# Side-chain choices in a minibinder for a Polaribacter lipocalin-like protein

A phenylalanine, set on a beta strand among other aromatic and aliphatic side chains, marked the site studied here. Loops bearing asparagine, lysine and aspartate added polar chemistry. The target was a lipocalin-like domain-containing protein from an unclassified Polaribacter, possibly just one domain of it, and the binder was a helical protein of 94 residues. All structures and changes in binding were computed, with nothing measured at the bench.

Target sequence: MFFLFFISFNLNSQNINENLIGVWSFKSNLSKNHFILSKEDSLTIKNIGYQFLENKKLIVRHFVNTRICMMSDLRFKNYKKGSWKIENDILSITWLKNKNNIKEKWIIYNCSREELEIKIIDYQIKN

Starting binder: GLERAFDDLIDGLGDDPPALAQVKYLHRRYRQLRPTPEQDARIRKSAAYVSSLLAAFREQDNSQIRQIYAVFIVKELRSLLIALGDAALAFDAD

Here is the predicted structure of the unmutated complex.
Amino acid sequence: MFFLFFISFNLNSQNINENLIGVWSFKSNLSKNHFILSKEDSLTIKNIGYQFLENKKLIVRHFVNTRICMMSDLRFKNYKKGSWKIENDILSITWLKNKNNIKEKWIIYNCSREELEIKIIDYQIKN
Amino acid sequence: GLERAFDDLIDGLGDDPPALAQVKYLHRRYRQLRPTPEQDARIRKSAAYVSSLLAAFREQDNSQIRQIYAVFIVKELRSLLIALGDAALAFDAD
Repeated sequence: MFFLFFISFNLNSQNINENLIGVWSFKSNLSKNHFILSKEDSLTIKNIGYQFLENKKLIVRHFVNTRICMMSDLRFKNYKKGSWKIENDILSITWLKNKNNIKEKWIIYNCSREELEIKIIDYQIKN
Repeated sequence: GLERAFDDLIDGLGDDPPALAQVKYLHRRYRQLRPTPEQDARIRKSAAYVSSLLAAFREQDNSQIRQIYAVFIVKELRSLLIALGDAALAFDAD
């Protein structure tokens, strides 16, 4: 019974905590709010990205609004005031984008060393 | 093809001025390229993917999740134009 073997591996939340450490960027979309992220070497990419640190801190690279409408590149900034917590397969994220407190919840379907499969199930912005 | 995808994006991204500005910029660059017939499959693949991303973008009530889809759209278009030979975009990708 091959499926029961995978269930046993999915209950190992300590491996998810270890593999999650590092830098991740959005790679592809599988369905509504369901994404694949890939591992990156550093948070210097031209993409939205998340760096999960061992001390439960989080750095989020996110898109910065600009007033240059016709010729601008998308600009990204690293927001260094964030935290994360995993309870079972639910990843809770809090971070600060300027004056906005952002809270996210993700279901983690798979987290290997190179691939992170998630669904965003909650996203709240509070000023 | 890709011209229709650009038209659809310009109509559909009106709520996201930075992504719309990028799509308009990339549209201008695309019109300066001369794709070969061998590149048609790559163009069709990107056009289909971008169209599906736009549909997902339009279904989102949450503006921050819409921004994720907008980044996917812009990144795919930039990657396509680099693959089609836009040297200036390839240099800036560094």

The binder began with helix 4 against the target's strands, where its Ile68, Tyr69 and Phe72 all touched that phenylalanine, Phe35. Helix 2 lay against target Phe63 and the loop containing Asp73. Each variant was made by mutating the reference, the best design up to that point, and was compared with it.

## 1. Binder positions 27, 60 and 72

The first variant combined His27 to Gln, Gln60 to Glu and Phe72 to Met. It ranked far higher than the start and became the reference.

Position 27 had no steady target contact in either form, and Glu60 kept the loop's hydrogen bond to target Asn33. On helix 4, Met72 lay against target Phe26, Ser28, Asn29 and Phe35, as the phenylalanine had, but no longer touched Lys27. Binder Tyr49 and Leu53 now reached target Asn29, and binder Tyr69 added a hydrogen bond to target Asn33. A flexible methionine may have let the helices settle better, although this variant alone could not apportion the credit.

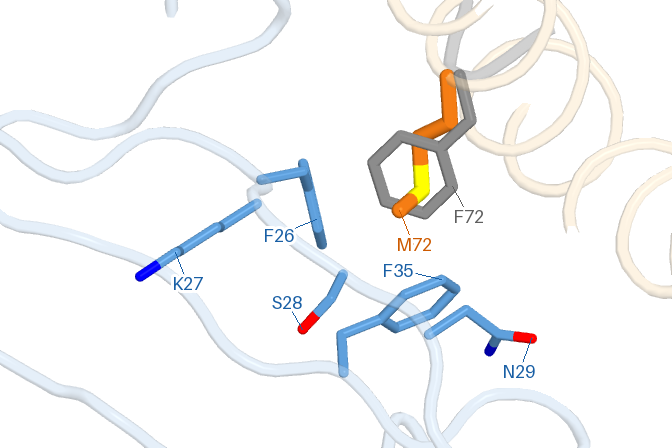
Binder Phe72 to Met beside target Phe26, Ser28, Asn29 and Phe35, with the old side chain gray, the new one orange and target residues blue. Dashes in these pictures mark polar contacts in a single prediction; the discussion ignores those that don't recur across predictions.

## 2. Binder positions 18, 22 and 67

With Pro18 to Gly, Gln22 to Ser and Gln67 to Gly, predicted affinity was lower, and the reference stood.

On helix 2, Pro18 had rested on target Phe63, while Gln22 had hydrogen-bonded to the backbone of target Met71 and leaned on Asp73 and Leu74. Gln67, on helix 4, had met target His62. The smaller replacements only grazed the target. Lost reach was a likely cause, and glycine also tends to destabilize helices.

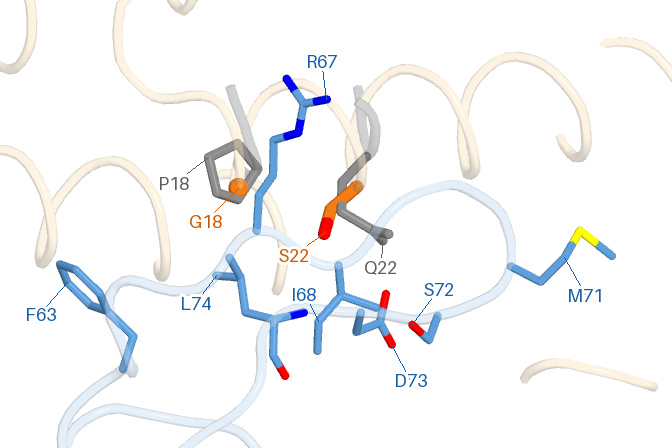
Binder Gln22 to Ser and Pro18 to Gly, with target Phe63, Met71, Asp73 and Leu74.

## 3. Binder positions 59 and 68

Glu59 to Lys together with Ile68 to Asn ranked far lower and was discarded.

Glu59, on helix 3, had only brushed target Lys32, whereas Ile68 had nestled against target Phe26, Phe35 and Ile48. The variant could not be placed on the target with confidence, so its contacts were unknown. A polar amide in that hydrophobic patch was a plausible liability, but repulsion between the new lysine and target Lys32 could also have contributed.

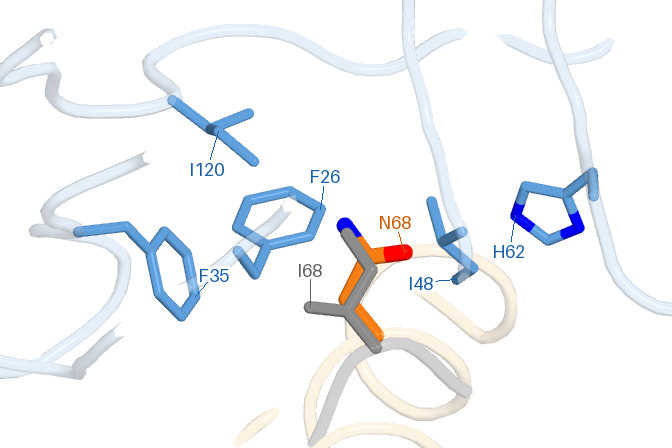
Binder Ile68 to Asn, with target Phe26, Phe35 and Ile48.

## 4. Binder position 69

Tyr69 to Thr, on helix 4, was inferior by the score and was not kept.

The tyrosine had packed against target Phe35 and hydrogen-bonded to Asn33, including its backbone. Threonine bonded to target Asn29 instead, and neighboring contacts rearranged. The short side chain apparently could not replace a ring that offered both a hydrophobic face and a distant hydroxyl.

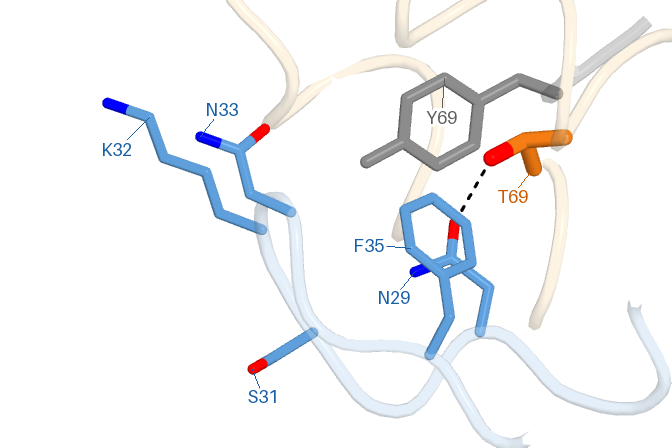
Binder Tyr69 to Thr, with target Asn29, Asn33 and Phe35.

## 5. Binder position 72

Met72 to Phe restored the starting residue, and predicted affinity was far lower. Methionine stayed.

The ring touched target Phe26, Ser28 and Phe35, regained Lys27 and lost Asn29. This single mutation showed that methionine mattered in the reference, supporting a role for it in the first variant's gain. The similar contacts explained little, though a flexible chain may have fitted the strands better than a rigid ring.

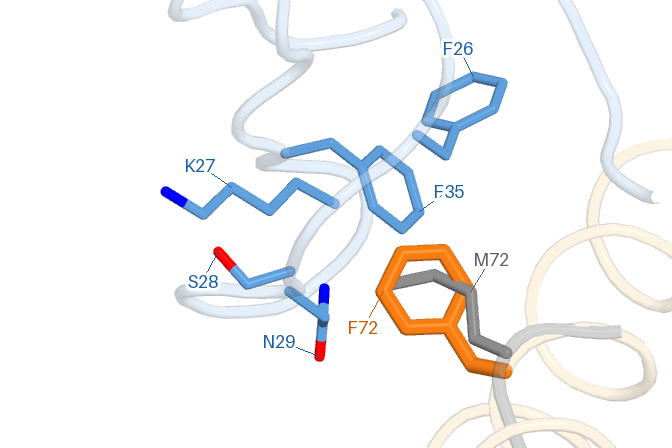
Binder Met72 to Phe, with target Phe26, Lys27, Ser28, Asn29 and Phe35.

## 6. Binder positions 18 and 65

A variant carrying Pro18 to Ala and Ile65 to Thr ranked far below the reference and was dropped.

Alanine preserved the contact with target Phe63. On helix 4, Ile65 had packed against target Asn33 and Tyr123, which threonine scarcely reached, and binder Met72 lost target Phe26. The contacts pointed to reduced hydrophobic bulk at position 65, but neither mutation was tested alone.

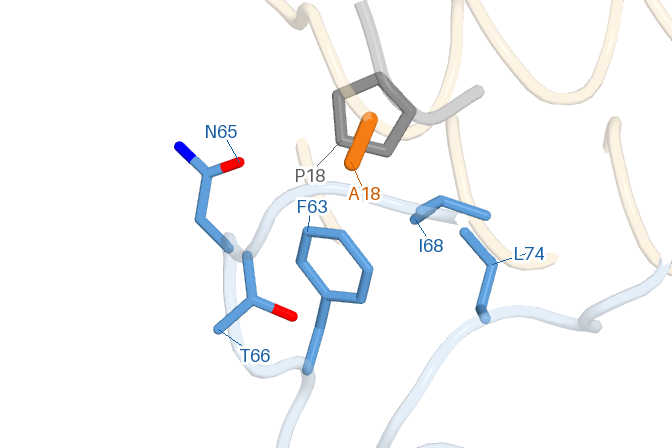
Binder Pro18 to Ala, with target Phe63, Asn65 and Thr66.

## 7. Binder position 16

Asp16 to Gln raised the predicted affinity, and this variant became the reference.

Neither residue, in the loop before helix 2, made steady contact with the target. Elsewhere, binder Gln67 gained target Phe63, and binder Val71 gained target Leu74. Removing the charge may have shifted the loop and thereby the helices, but no direct contact accounted for the result.

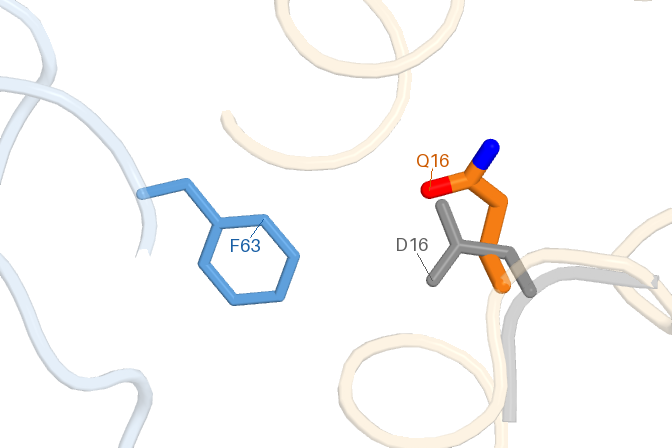
Binder Asp16 to Gln, with target Phe63.

## 8. Binder positions 63 and 75

Ser63 to Tyr and Lys75 to Tyr, both on helix 4, gave a lower-ranking variant that was set aside.

Ser63 had skimmed target Ile125, and its replacement found no steady partner. Tyr75 touched target Asn47 just as lysine had. Binder contacts with target Tyr123, His62 and Leu74 were lost, and binder Arg78 came near the like charge of target Lys46. The rings seemed to disturb the helix without finding new surface to cover.

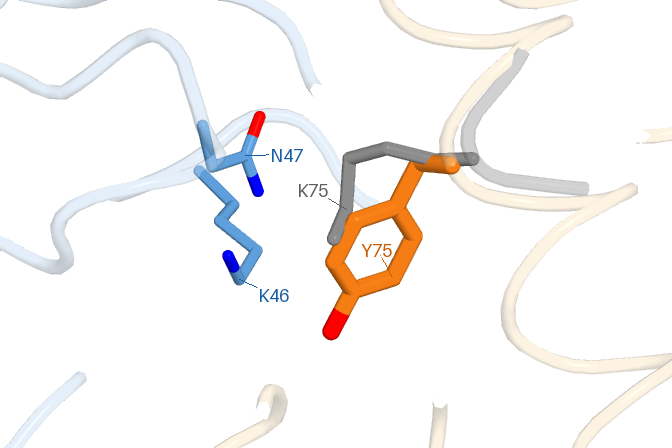
Binder Lys75 to Tyr, with target Lys46 and Asn47.

## 9. Binder positions 65, 74 and 93

Ile65 to Val, Val74 to Ala and Ala93 to Gly were made together. The result was far inferior by the score, leaving the reference unchanged.

Val65 kept target Tyr123 but lost Asn33. Ala74, further along helix 4, touched target Met70 in place of Leu74, and Gly93, on helix 5, gave up a faint contact with target Lys46. Binder Pro18 also left target Phe63. Trimming these side chains probably loosened the fit, though their individual costs remained unknown.

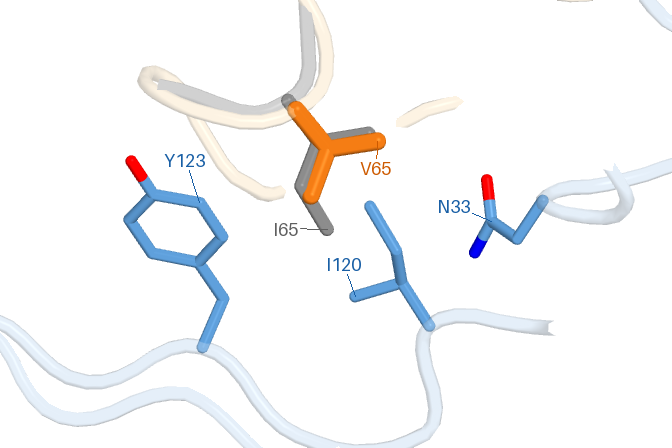
Binder Ile65 to Val, with target Asn33, Ile120 and Tyr123.

## 10. Binder positions 22, 25 and 68

Predicted affinity was much lower with Gln22 to Leu, Tyr25 to Val and Ile68 to Val, so none was retained.

Leu22 touched target Met71 but could not reproduce glutamine's hydrogen bonds to the backbone of target Met71 and Ser72. Val25, also on helix 2, lost a marginal contact with target Ser72. Val68 kept target Phe26 and Phe35 but not Ile48. The whole binder shifted, perhaps because a polar anchor and a hydrophobic one were weakened at once.

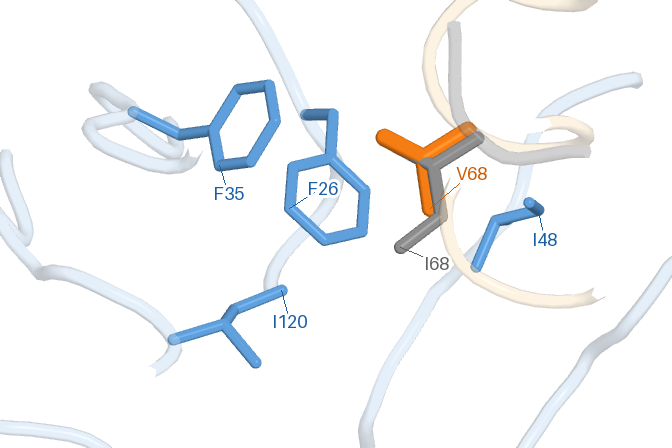
Binder Ile68 to Val, with target Phe26, Phe35 and Ile48.

## 11. Binder position 74

Val74 to Leu ranked lower, and valine remained.

Both residues touched the target's Leu74, but their neighbors on helix 4 changed. Binder Val71 moved from target Leu74 to Asn47, binder Lys75 lost target Asn47, and binder Arg78 stopped packing against target Asp73. The extra bulk appeared to nudge the helix out of place.

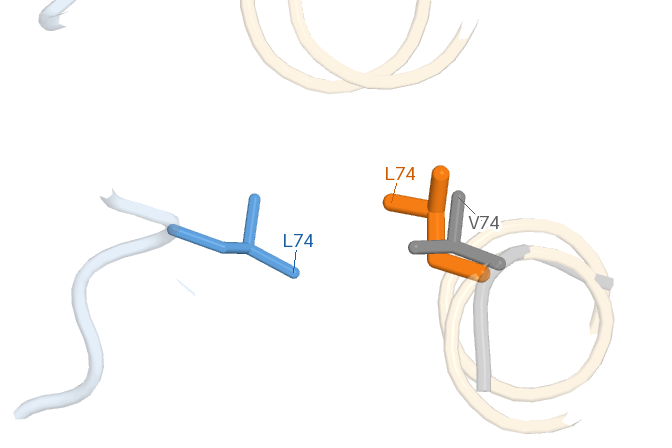
Binder Val74 to Leu, with target Leu74.

## 12. Binder positions 17 and 74

Pro17 to Ala paired with Val74 to Ile was inferior by the score and went no further.

On helix 2, alanine brushed target Cys69, where proline had had no steady partner. Isoleucine still met target Leu74, but binder Val71 and Arg78 lost the same packing as with leucine. This repetition suggested that valine was the right size here, although an effect of Ala17 could not be excluded.

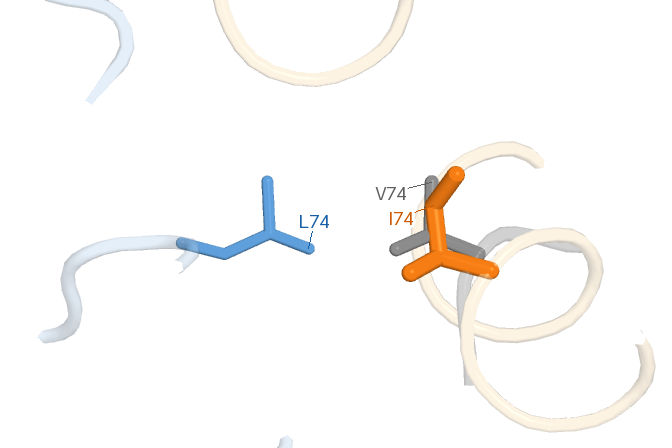
Binder Val74 to Ile, with target Leu74.

## 13. Binder position 78

Changing Arg78 to Tyr, on helix 4, sharply lowered predicted affinity, and the reference was kept.

Arginine had formed a salt bridge with target Asp73, packed against it and hydrogen-bonded to the backbone of target Ser72. Tyrosine preserved only the backbone bond, while binder Val71 lost target Ile48. A long, positively charged side chain seemed better suited to this acidic spot than a neutral ring.

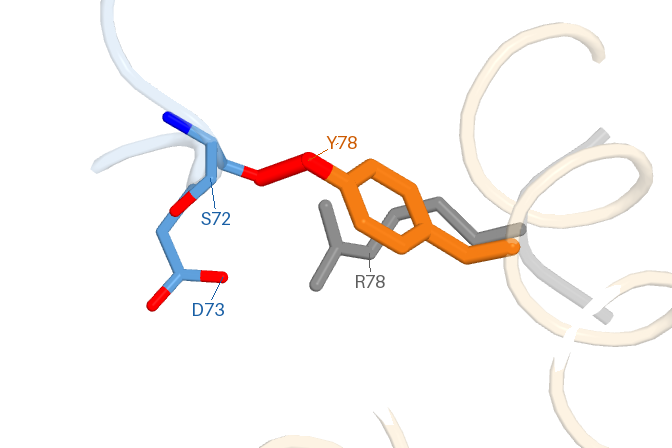
Binder Arg78 to Tyr, with target Ser72 and Asp73.

## 14. Binder positions 60, 62 and 71

The combination of Glu60 to Lys, Asn62 to Glu and Val71 to Met ranked much lower and was rejected.

In the loop before helix 4, Lys60 lost the hydrogen bond to target Asn33, and Glu62 lost the one to the backbone of target Tyr123, though each still touched its partner. Val71 had sat among target Ile48, Phe63, Leu74 and Phe76. Methionine gave up the latter two and reached Asn47, suggesting a poorer fit. A new salt bridge between binder Glu59 and target Lys32 evidently did not compensate.

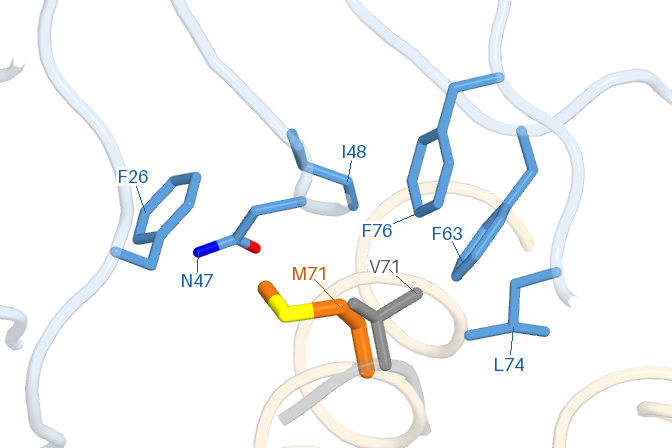
Binder Val71 to Met, with target Asn47, Ile48, Phe63, Leu74 and Phe76.

## 15. Binder positions 56 and 62

Ala56 to Asn with Asn62 to Ala ranked higher, and both mutations entered the reference.

On helix 3, alanine had made no steady contact, whereas Asn56 hydrogen-bonded to target Asn29 and lay against Lys32. Ala62 still touched target Tyr123 but gave up the backbone hydrogen bond. Binder Asp15 and Gln16 now bonded to target Asn65, and binder Pro17 met target Arg67, while some packing against target Asp73 and Ile125 was lost. The new amide contact was a plausible source of the gain, but it was not isolated.

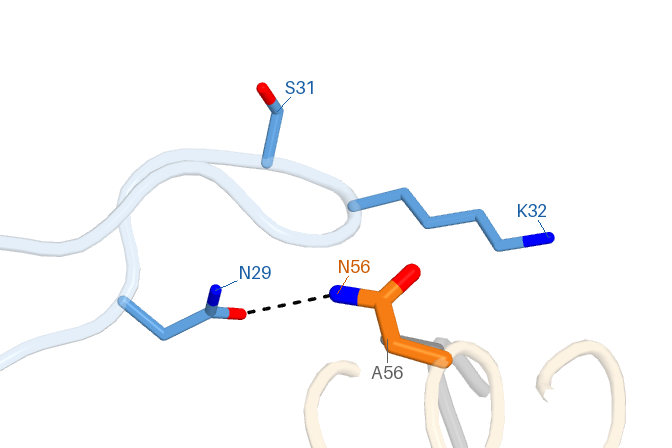
Binder Ala56 to Asn, with target Asn29, Ser31 and Lys32.

## 16. Binder positions 16 and 56

Gln16 to Asp and Asn56 to Ala restored two starting residues. Predicted affinity was far lower, and the reference held.

Asp16 lost the hydrogen bond to target Asn65 and only grazed Phe63, while Ala56 lost target Asn29 and Lys32. Binder Asp15, Pro17 and Glu59 lost nearby contacts too. This agreed with the earlier preference for Gln16 but left the separate contribution of Asn56 unresolved.

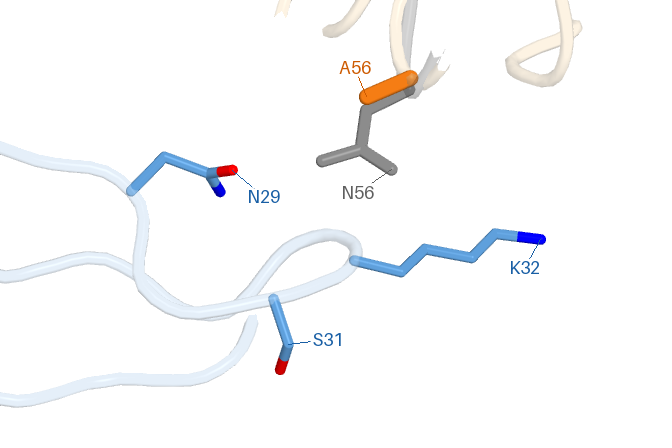
Binder Asn56 to Ala, with target Asn29, Ser31 and Lys32.

## What the predictions favored

The best design was variant 15, which ranked far higher than the start and had a confidently predicted interface. It carried Asp16 to Gln, His27 to Gln, Ala56 to Asn, Gln60 to Glu, Asn62 to Ala and Phe72 to Met.

Final binder: GLERAFDDLIDGLGDQPPALAQVKYLQRRYRQLRPTPEQDARIRKSAAYVSSLLANFREEDASQIRQIYAVMIVKELRSLLIALGDAALAFDAD

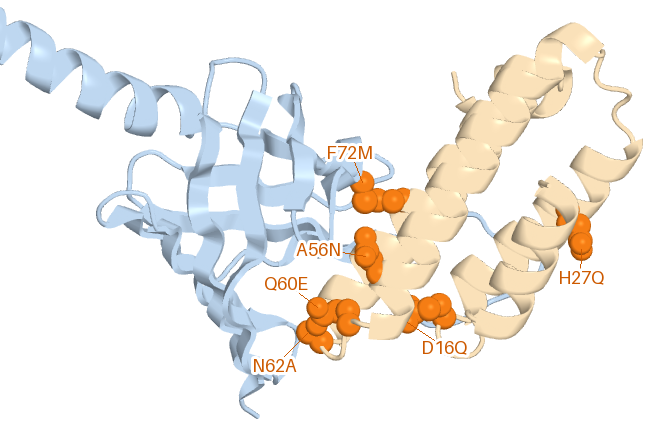
The final complex, with the target pale blue, the binder pale orange and side chains that differ from the start as orange spheres.

The predictions favored a closely fitted hydrophobic face on binder helix 4: Ile65 against target Tyr123, Ile68 against target Phe26, Phe35 and Ile48, and compact valines at 71 and 74 against target Leu74. Flexible Met72 and Tyr69, with its ring and hydroxyl, completed the cover over target Phe35. Single mutations supported Tyr69, Met72 and Val74, while the case for the others rested on combined changes.

Around that face, the predictions favored polar side chains that could reach a partner: binder Gln16 for target Asn65, Gln22 for the target's Ser72 backbone, Asn56 for target Asn29 and Glu60 for target Asn33. Binder Arg78 was preferred to tyrosine, although its salt bridge was not among the final design's contacts.

The changes to avoid, by these predictions, were phenylalanine at binder position 72, threonine at 69, aspartate at 16, tyrosine at 78 and extra bulk at 74. Less certainly, the predictions also disfavored smaller or polar residues at 65 and 68, a longer one at 71, and replacements for Gln22 that gave up its hydrogen bonding.